A cysteine, the only one in the chain, sits in a helix of the molybdopterin synthase sulfur carrier subunit from a Chloroflexota bacterium. The surface examined here surrounds that residue and combines helical segments with neighbouring loops. The binder is a nanobody (VHH) of 113 residues, numbered sequentially rather than by an antibody scheme. All structures and outcomes are computed predictions, and none has been checked by experiment.

Target sequence: MSTKIKIPTPLRRHTNGLSTIEIAANENVRDTLCTLTAQYPTIGERLFDSRGQVKSHINIFLNNEDIRFLNGLETNVQDGDTVALLPALAGG

Starting nanobody: DVQLQASGGGSVQAGGSLRLSCVASQNLSPYSDRGWYRQVPGSQRERVALIFFESKTYAGSVEGRFTISRDNAKNSIYLQMNNLKPEDSAVYYCRAITTRRYWGQGTQVTVSS

A model of the two together, with the target as the first chain:
Amino acid sequence: MSTKIKIPTPLRRHTNGLSTIEIAANENVRDTLCTLTAQYPTIGERLFDSRGQVKSHINIFLNNEDIRFLNGLETNVQDGDTVALLPALAGG
Amino acid sequence: DVQLQASGGGSVQAGGSLRLSCVASQNLSPYSDRGWYRQVPGSQRERVALIFFESKTYAGSVEGRFTISRDNAKNSIYLQMNNLKPEDSAVYYCRAITTRRYWGQGTQVTVSS
Repeated sequence: MSTKIKIPTPLRRHTNGLSTIEIAANENVRDTLCTLTAQYPTIGERLFDSRGQVKSHINIFLNNEDIRFLNGLETNVQDGDTVALLPALAGG
Repeated sequence: DVQLQASGGGSVQAGGSLRLSCVASQNLSPYSDRGWYRQVPGSQRERVALIFFESKTYAGSVEGRFTISRDNAKNSIYLQMNNLKPEDSAVYYCRAITTRRYWGQGTQVTVSS
């Protein structure tokens, strides 16, 4: 029924201090992030550039796998999955 | 809750055009993606077009023929469908992602040979 999003420490001021947000089930990673930004509007500009691409200083993992090695933002998400937002090595 | 009202479907000859409209009951966040999906009986609903910020994405089968657009002042999204083919016949649904996934009621598009 839902997917969890793990929020890295630098972004928790945008999620009322929460480290984990539960999101209604969505088809893919992009939908999951869009739902997050609808609940916490100020996190959106930290996640996306003006073209709708994820900013380069953020890595996204689905169940411990980097989505860049899957299908990117189109990677399918299943009920009970965890999407983790992590700072990139160069970002930060 | 958000309600989405889709319209603009109908019957048209192959090669014709239709414009679908979808009006949201309230303003949508700029971070809400919006899109059009379609479904024929017995199949899964398939993605047709999405709009997210300035990015527009289309299913390969409709690229070059369909155009998604939005008018934020009217809380609306549109699908301009040109050069329609019989395989485009389906019920078309608009969708918006906010706190959850919201679907419109669907509008039938029928394209005759």

Each mutant is made from, and compared with, the best design so far, called the template. All replacements are in the binder. The first template is the starting nanobody, which the model cannot place reliably on the target.

## Mutant 1: Tyr31Asp + Ser55Gly

Tyr31Asp + Ser55Gly is predicted to be deleterious. The pair exchanges an aromatic ring in CDR1 for a carboxylate and removes a hydroxyl from CDR2. Neither mutant nor template has a dependable pose, so contacts cannot explain the result or divide it between the replacements.

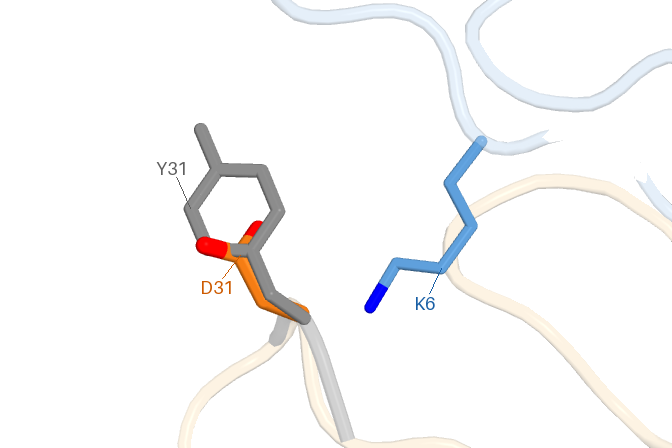
Tyr31Asp near target Lys6, with the old binder laid onto the new pose; in the close-ups the old side chain is gray, the new one orange and target residues blue. Each close-up shows one of several predicted models, with close polar atoms joined by dashes; the text goes by what most predictions agree on, which may be fewer bonds.

## Mutant 2: Phe52Leu

With Phe52Leu, predicted affinity decreases. This CDR2 position stays hydrophobic but loses its flat ring. The binder's placement is still uncertain, so the decrease cannot be traced to any contact.

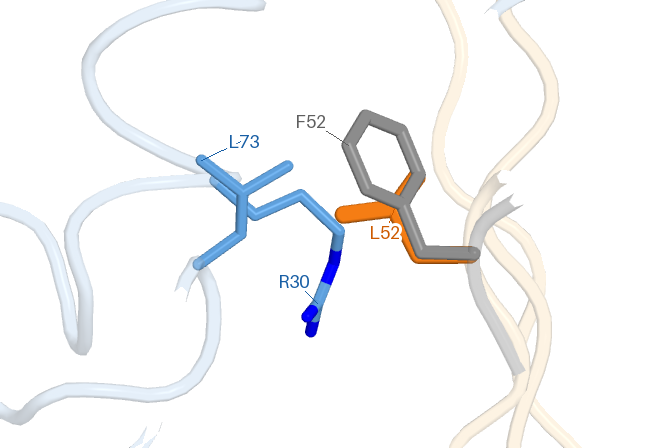
Phe52Leu with target Arg30 and Leu73, the old binder laid onto the new pose.

## Mutant 3: Thr57Ile + Ile97Val

Thr57Ile + Ile97Val makes the modelled interaction stronger, and a defined pose emerges. In CDR3, Val97 packs against Asp31 and Cys34 of the target helix, while Ile57 in CDR2 only grazes target Arg30 and Glu74. Valine's closer contact suggests that a compact hydrophobic group suits the helix surface, but neither replacement is tested alone. Both are carried into the new template.

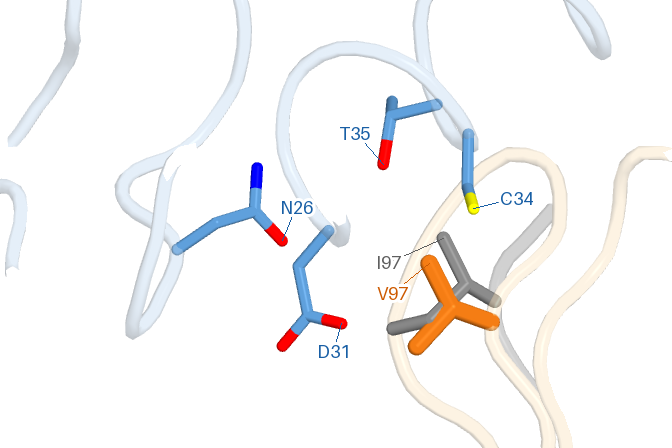
Ile97Val with target Asn26, Asp31, Cys34 and Thr35.

## Mutant 4: Thr99Ser

Thr99Ser is predicted to be neutral. Thr99 in CDR3 brushes target Thr35, Ala38 and Gln39, and serine keeps light contact with the first two. The lost methyl group appears to contribute little at this edge of the interface, and the template retains threonine.

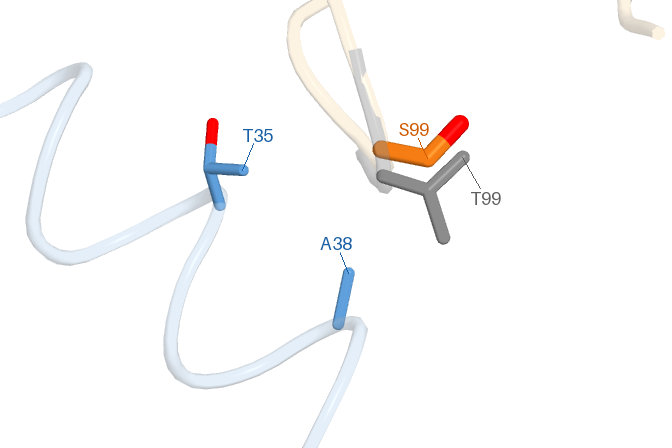
Thr99Ser with target Thr35 and Ala38.

## Mutant 5: Leu50Tyr

The Leu50Tyr mutant is a poorer predicted binder. Leu50 in CDR2 rests against target Arg30, whose long side chain offers some nonpolar surface. With tyrosine, the model no longer settles on a pose. The longer, rigid ring may not fit the space that leucine occupies.

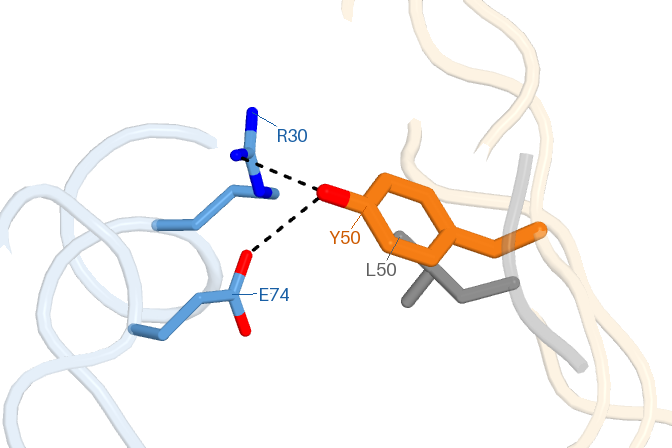
Leu50Tyr with target Arg30 and Glu74.

## Mutant 6: Phe53Leu

Predicted affinity increases greatly with Phe53Leu. In CDR2, Phe53 lies along target loop residues Ser50, Arg51 and Gly52, whereas leucine keeps Gly52 and reaches the hydrophobic ring of target Phe48. The adjacent binder residue, Glu54, now packs against target Ser50 and forms a backbone-to-backbone hydrogen bond with it.

The smaller side chain probably lets the two loops fit together more closely. This seems to outweigh a new, potentially repulsive approach of binder framework Arg47 to target Arg30. The mutant becomes the template.

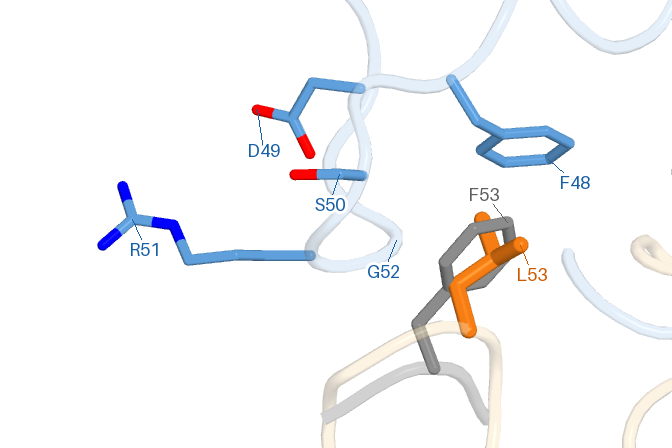
Phe53Leu with target Phe48, Asp49, Ser50, Arg51 and Gly52.

## Mutant 7: Arg95Gly

Arg95Gly weakens the modelled interaction. Arg95 in CDR3 forms salt bridges with both Glu27 and Asp31 of the target, and glycine makes no lasting contact. Binder Arg101 switches from Glu27 to Asp31, but apparently cannot make up for a positive group that engages both acids at once.

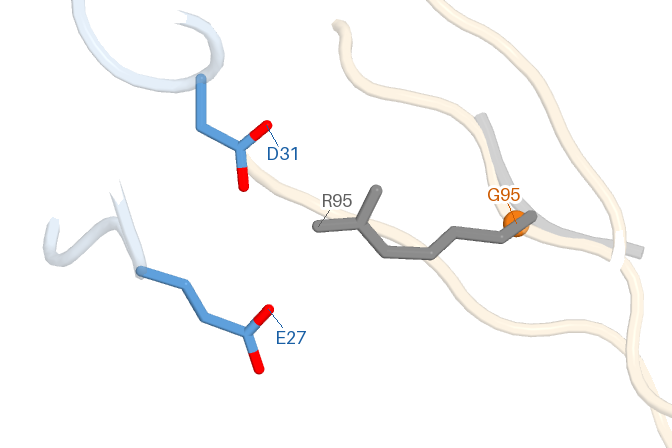
Arg95Gly with target Glu27 and Asp31.

## Mutant 8: Leu50Ala

Leu50Ala is less likely to bind, by the model. Alanine falls short of target Arg30, and binder Asp33 also loses its packing against target Cys34. A new contact between binder Leu53 and target Ser50 does not compensate. Together with the tyrosine result, this suggests that binder position 50 needs a side chain of intermediate size.

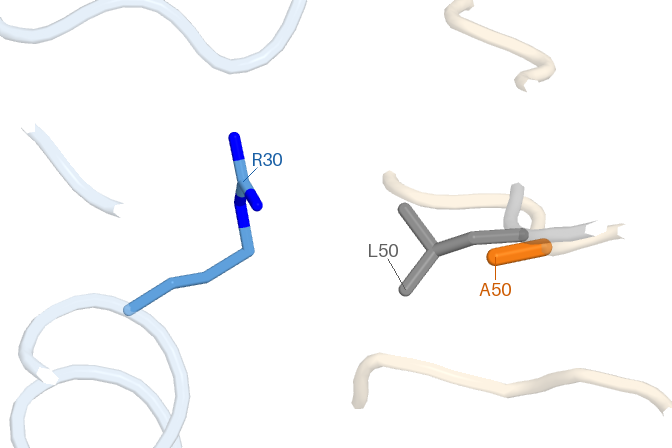
Leu50Ala with target Arg30.

## Mutant 9: Phe52Ala

Phe52Ala is predicted to be strongly deleterious. The binder's ring packs against target Arg30, Cys34, Phe48 and Gly52, spanning helix and loop, while alanine only skims Arg30, Arg51 and Gly52. The mutant gains a salt bridge from binder Asp33 to target Arg30, and packing of binder Leu53 against target Ser50. These evidently do not replace a large hydrophobic group at the centre of the site.

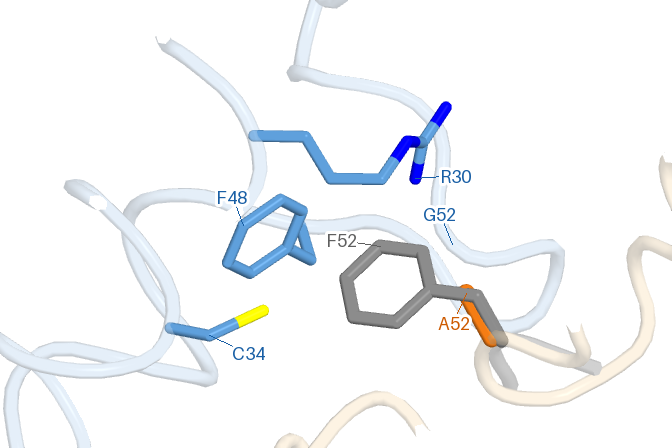
Phe52Ala with target Arg30, Cys34, Phe48 and Gly52.

## Mutant 10: Asp33Tyr + Leu53Tyr

With Asp33Tyr + Leu53Tyr, the modelled interaction gets much weaker. In the template, Asp33 in CDR1 lies against target Arg30 and Cys34, and Leu53 against target Phe48 and Gly52. The mutant has no reliable pose. Crowding by the rings is plausible, particularly as leucine already outperforms phenylalanine at position 53, but the two effects cannot be separated.

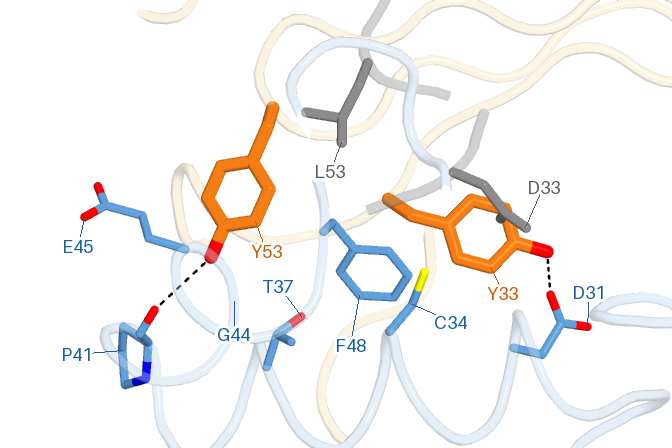
Asp33Tyr + Leu53Tyr with target Asp31, Cys34, Thr37, Pro41, Gly44, Glu45 and Phe48.

## Mutant 11: Asp33Ser

The Asp33Ser mutant is a better predicted binder. Although binder Asp33 packs against target Arg30 and Cys34, it holds a negative charge close to target Asp31. Serine gives up the packing and forms a hydrogen bond with that same aspartate. Exchanging a likely repulsion for a small, neutral donor is a reasonable explanation for the gain. Ser33 is carried forward in the template.

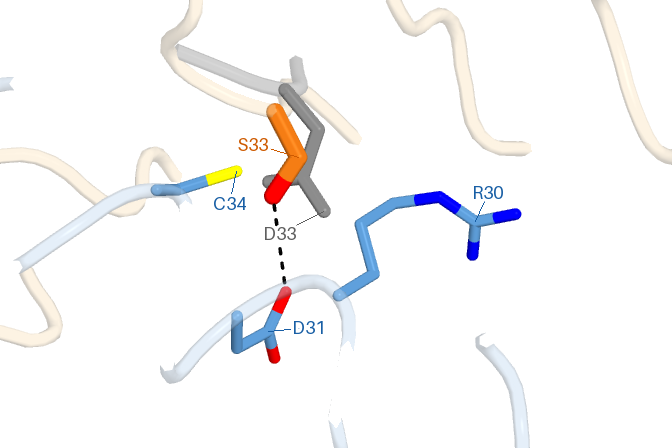
Asp33Ser with target Arg30, Asp31 and Cys34.

## Mutant 12: Val97Ala

Val97Ala sharply decreases predicted affinity. Binder Val97 covers both Asp31 and Cys34 of the target, while alanine retains only Asp31. The cost of removing just two methyl groups suggests that nonpolar contact with the cysteine is important.

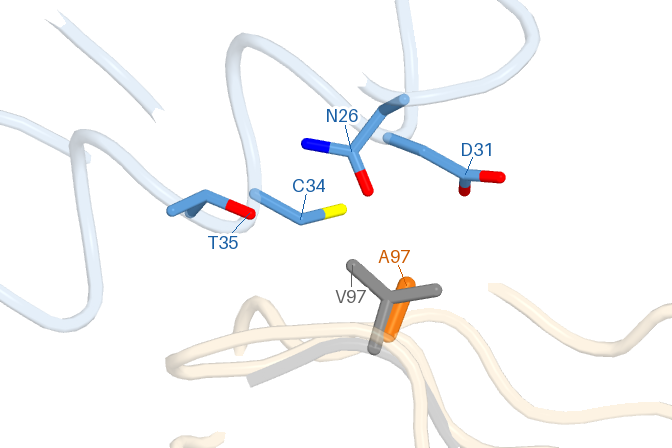
Val97Ala with target Asn26, Asp31, Cys34 and Thr35.

## Mutant 13: Ser32Trp

Ser32Trp yields a far poorer predicted binder. Ser32 in CDR1 makes only slight contact with target Cys34, whereas tryptophan packs against target Ala38. Binder Tyr31 gains a backbone hydrogen bond to target Thr37 but loses its bond to the backbone of target Glu45. Binder Ser55 likewise loses its bond to the backbone of target Arg51. The bulky ring seems to shift the binder, disturbing both CDR1 and CDR2.

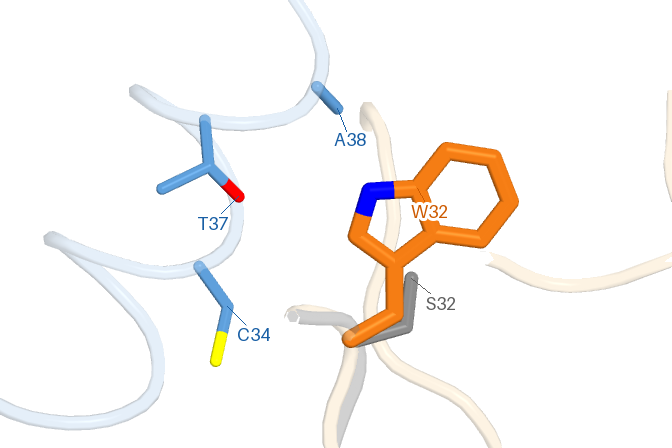
Ser32Trp with target Cys34, Thr37 and Ala38.

## Mutant 14: Thr99Leu + Arg101Thr

Thr99Leu + Arg101Thr leaves predicted affinity essentially unchanged. Leucine packs against target Ala38 and Gln39, where threonine only brushes Thr35 and Ala38. Also in CDR3, Thr101 gives up the arginine's salt bridge to target Glu27 and just reaches target Asn26. A gain and a loss may cancel, or both may be minor. The template stays the same.

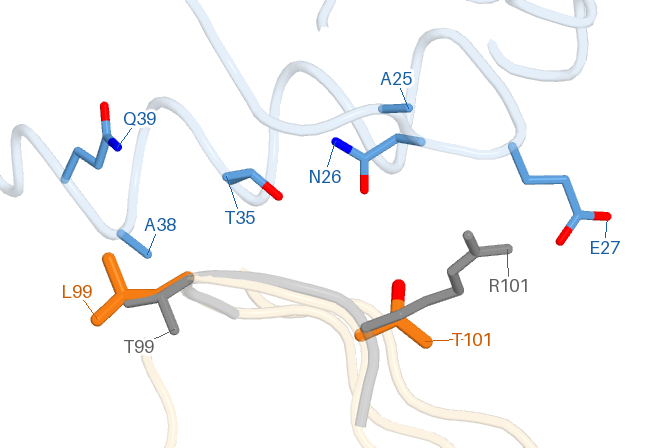
Thr99Leu + Arg101Thr with target Ala25, Asn26, Glu27, Thr35, Ala38 and Gln39.

## Mutant 15: Leu50Val + Ile57Pro

Leu50Val + Ile57Pro is predicted to be deleterious. Valine keeps only marginal contact with target Arg30, and proline loses isoleucine's light contact with it while still grazing target Glu74. Binder Glu54 gains packing against target Arg51. However, binder Ser33, Leu53 and Ser55 lose their contacts with target Asp31, Phe48 and the Arg51 backbone, respectively. Either the shorter side chain or proline's backbone constraint could unsettle CDR2.

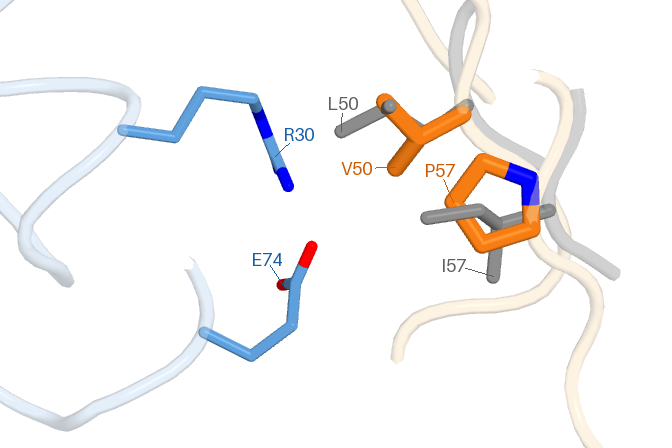
Leu50Val + Ile57Pro with target Arg30 and Glu74.

## Mutant 16: Phe52Leu + Arg95Trp

Predicted affinity decreases steeply with Phe52Leu + Arg95Trp. Leucine keeps the same packing partners as phenylalanine, but tryptophan forms no persistent contact in place of the salt bridges to target Glu27 and Asp31. Binder Arg101 picks up Asp31, while binder Ser33 loses its hydrogen bond to it.

The missing charge is a likely cause, as with Arg95Gly. Phe52Leu alone is also unfavourable in the starting nanobody, however, so both replacements may contribute.

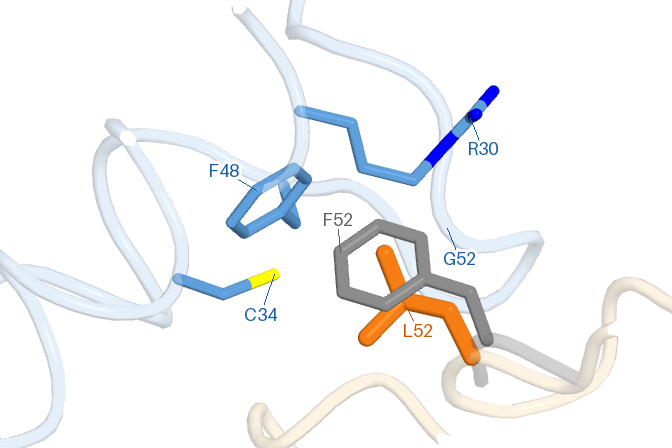
Phe52Leu with target Arg30, Cys34, Phe48 and Gly52.

## Mutant 17: Arg101Thr

On its own, Arg101Thr is predicted to be neutral. The salt bridge to target Glu27 again gives way to slight contact with target Asn26. That bridge may be dispensable because binder Arg95 already engages Glu27. The result also suggests that the extra packing of Leu99 in mutant 14 adds little. Arginine remains in the template.

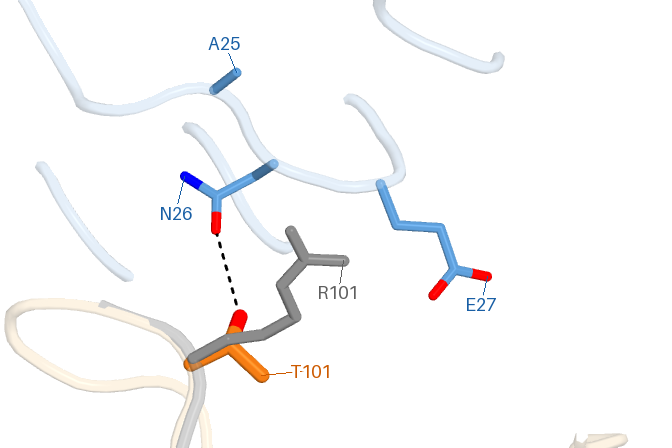
Arg101Thr with target Ala25, Asn26 and Glu27.

## Mutant 18: Ser32Leu + Arg95Lys

Ser32Leu + Arg95Lys is less likely to bind, by the model. Lysine preserves the salt bridges to target Glu27 and Asp31, and leucine adds packing against target Cys34 and Ala38. Yet binder Tyr31 again trades its hydrogen bond with target Glu45 for one with Thr37, and binder Ser55 loses its bond to target Arg51. The resemblance to Ser32Trp points to bulk at position 32, although a cost from lysine is not excluded.

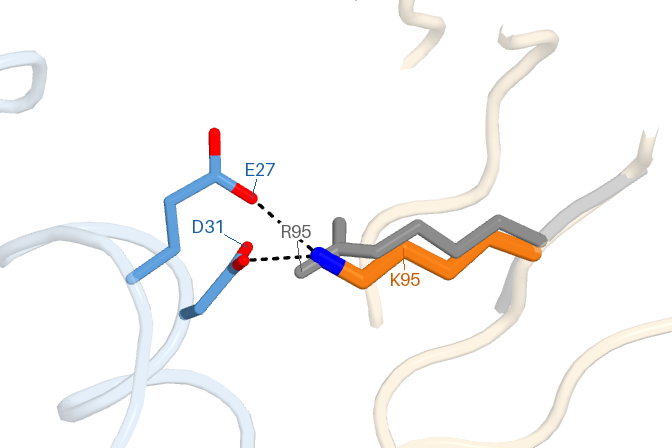
Arg95Lys with target Glu27 and Asp31.

## What the target wants from a binder

The best design overall is mutant 11, which carries Asp33Ser + Phe53Leu + Thr57Ile + Ile97Val. It is a much better predicted binder than the starting nanobody, and its interface is modelled with confidence.

Final nanobody: DVQLQASGGGSVQAGGSLRLSCVASQNLSPYSSRGWYRQVPGSQRERVALIFLESKIYAGSVEGRFTISRDNAKNSIYLQMNNLKPEDSAVYYCRAVTTRRYWGQGTQVTVSS

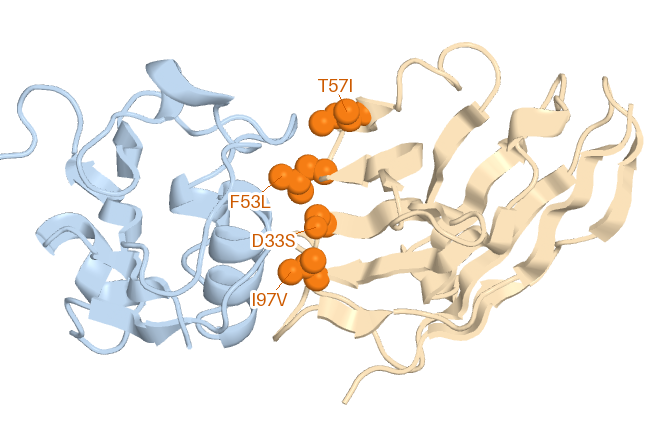
The whole final complex, with the target pale blue, the binder pale orange and side chains that differ from the start as orange spheres.

The predictions favor a closely fitted hydrophobic centre over target Arg30, Cys34 and Phe48. On the binder, this means an aromatic Phe52 spanning all three, a branched Val97 against the cysteine, and leucines at positions 50 and 53 against the arginine and the phenylalanine, respectively.

At the acidic patch of target Glu27 and Asp31, the model prefers a positive residue at binder position 95 and a small, neutral hydrogen-bond donor at position 33. Binder Tyr31, Glu54, Ser55 and Thr98 add hydrogen bonds involving backbone groups, to target Glu45, Ser50, Arg51 and Thr35, and framework Arg47 pairs with target Glu74. The individual value of these supporting contacts is not isolated. Binder positions 99 and 101 tolerate the replacements tried.

The predictions argue against shrinking binder positions 50, 52 or 97, removing the charge at 95, or placing an acid at 33. They also disfavor aromatic rings at 50 and 53, and bulk at 32, where added packing comes with the loss of hydrogen bonds elsewhere.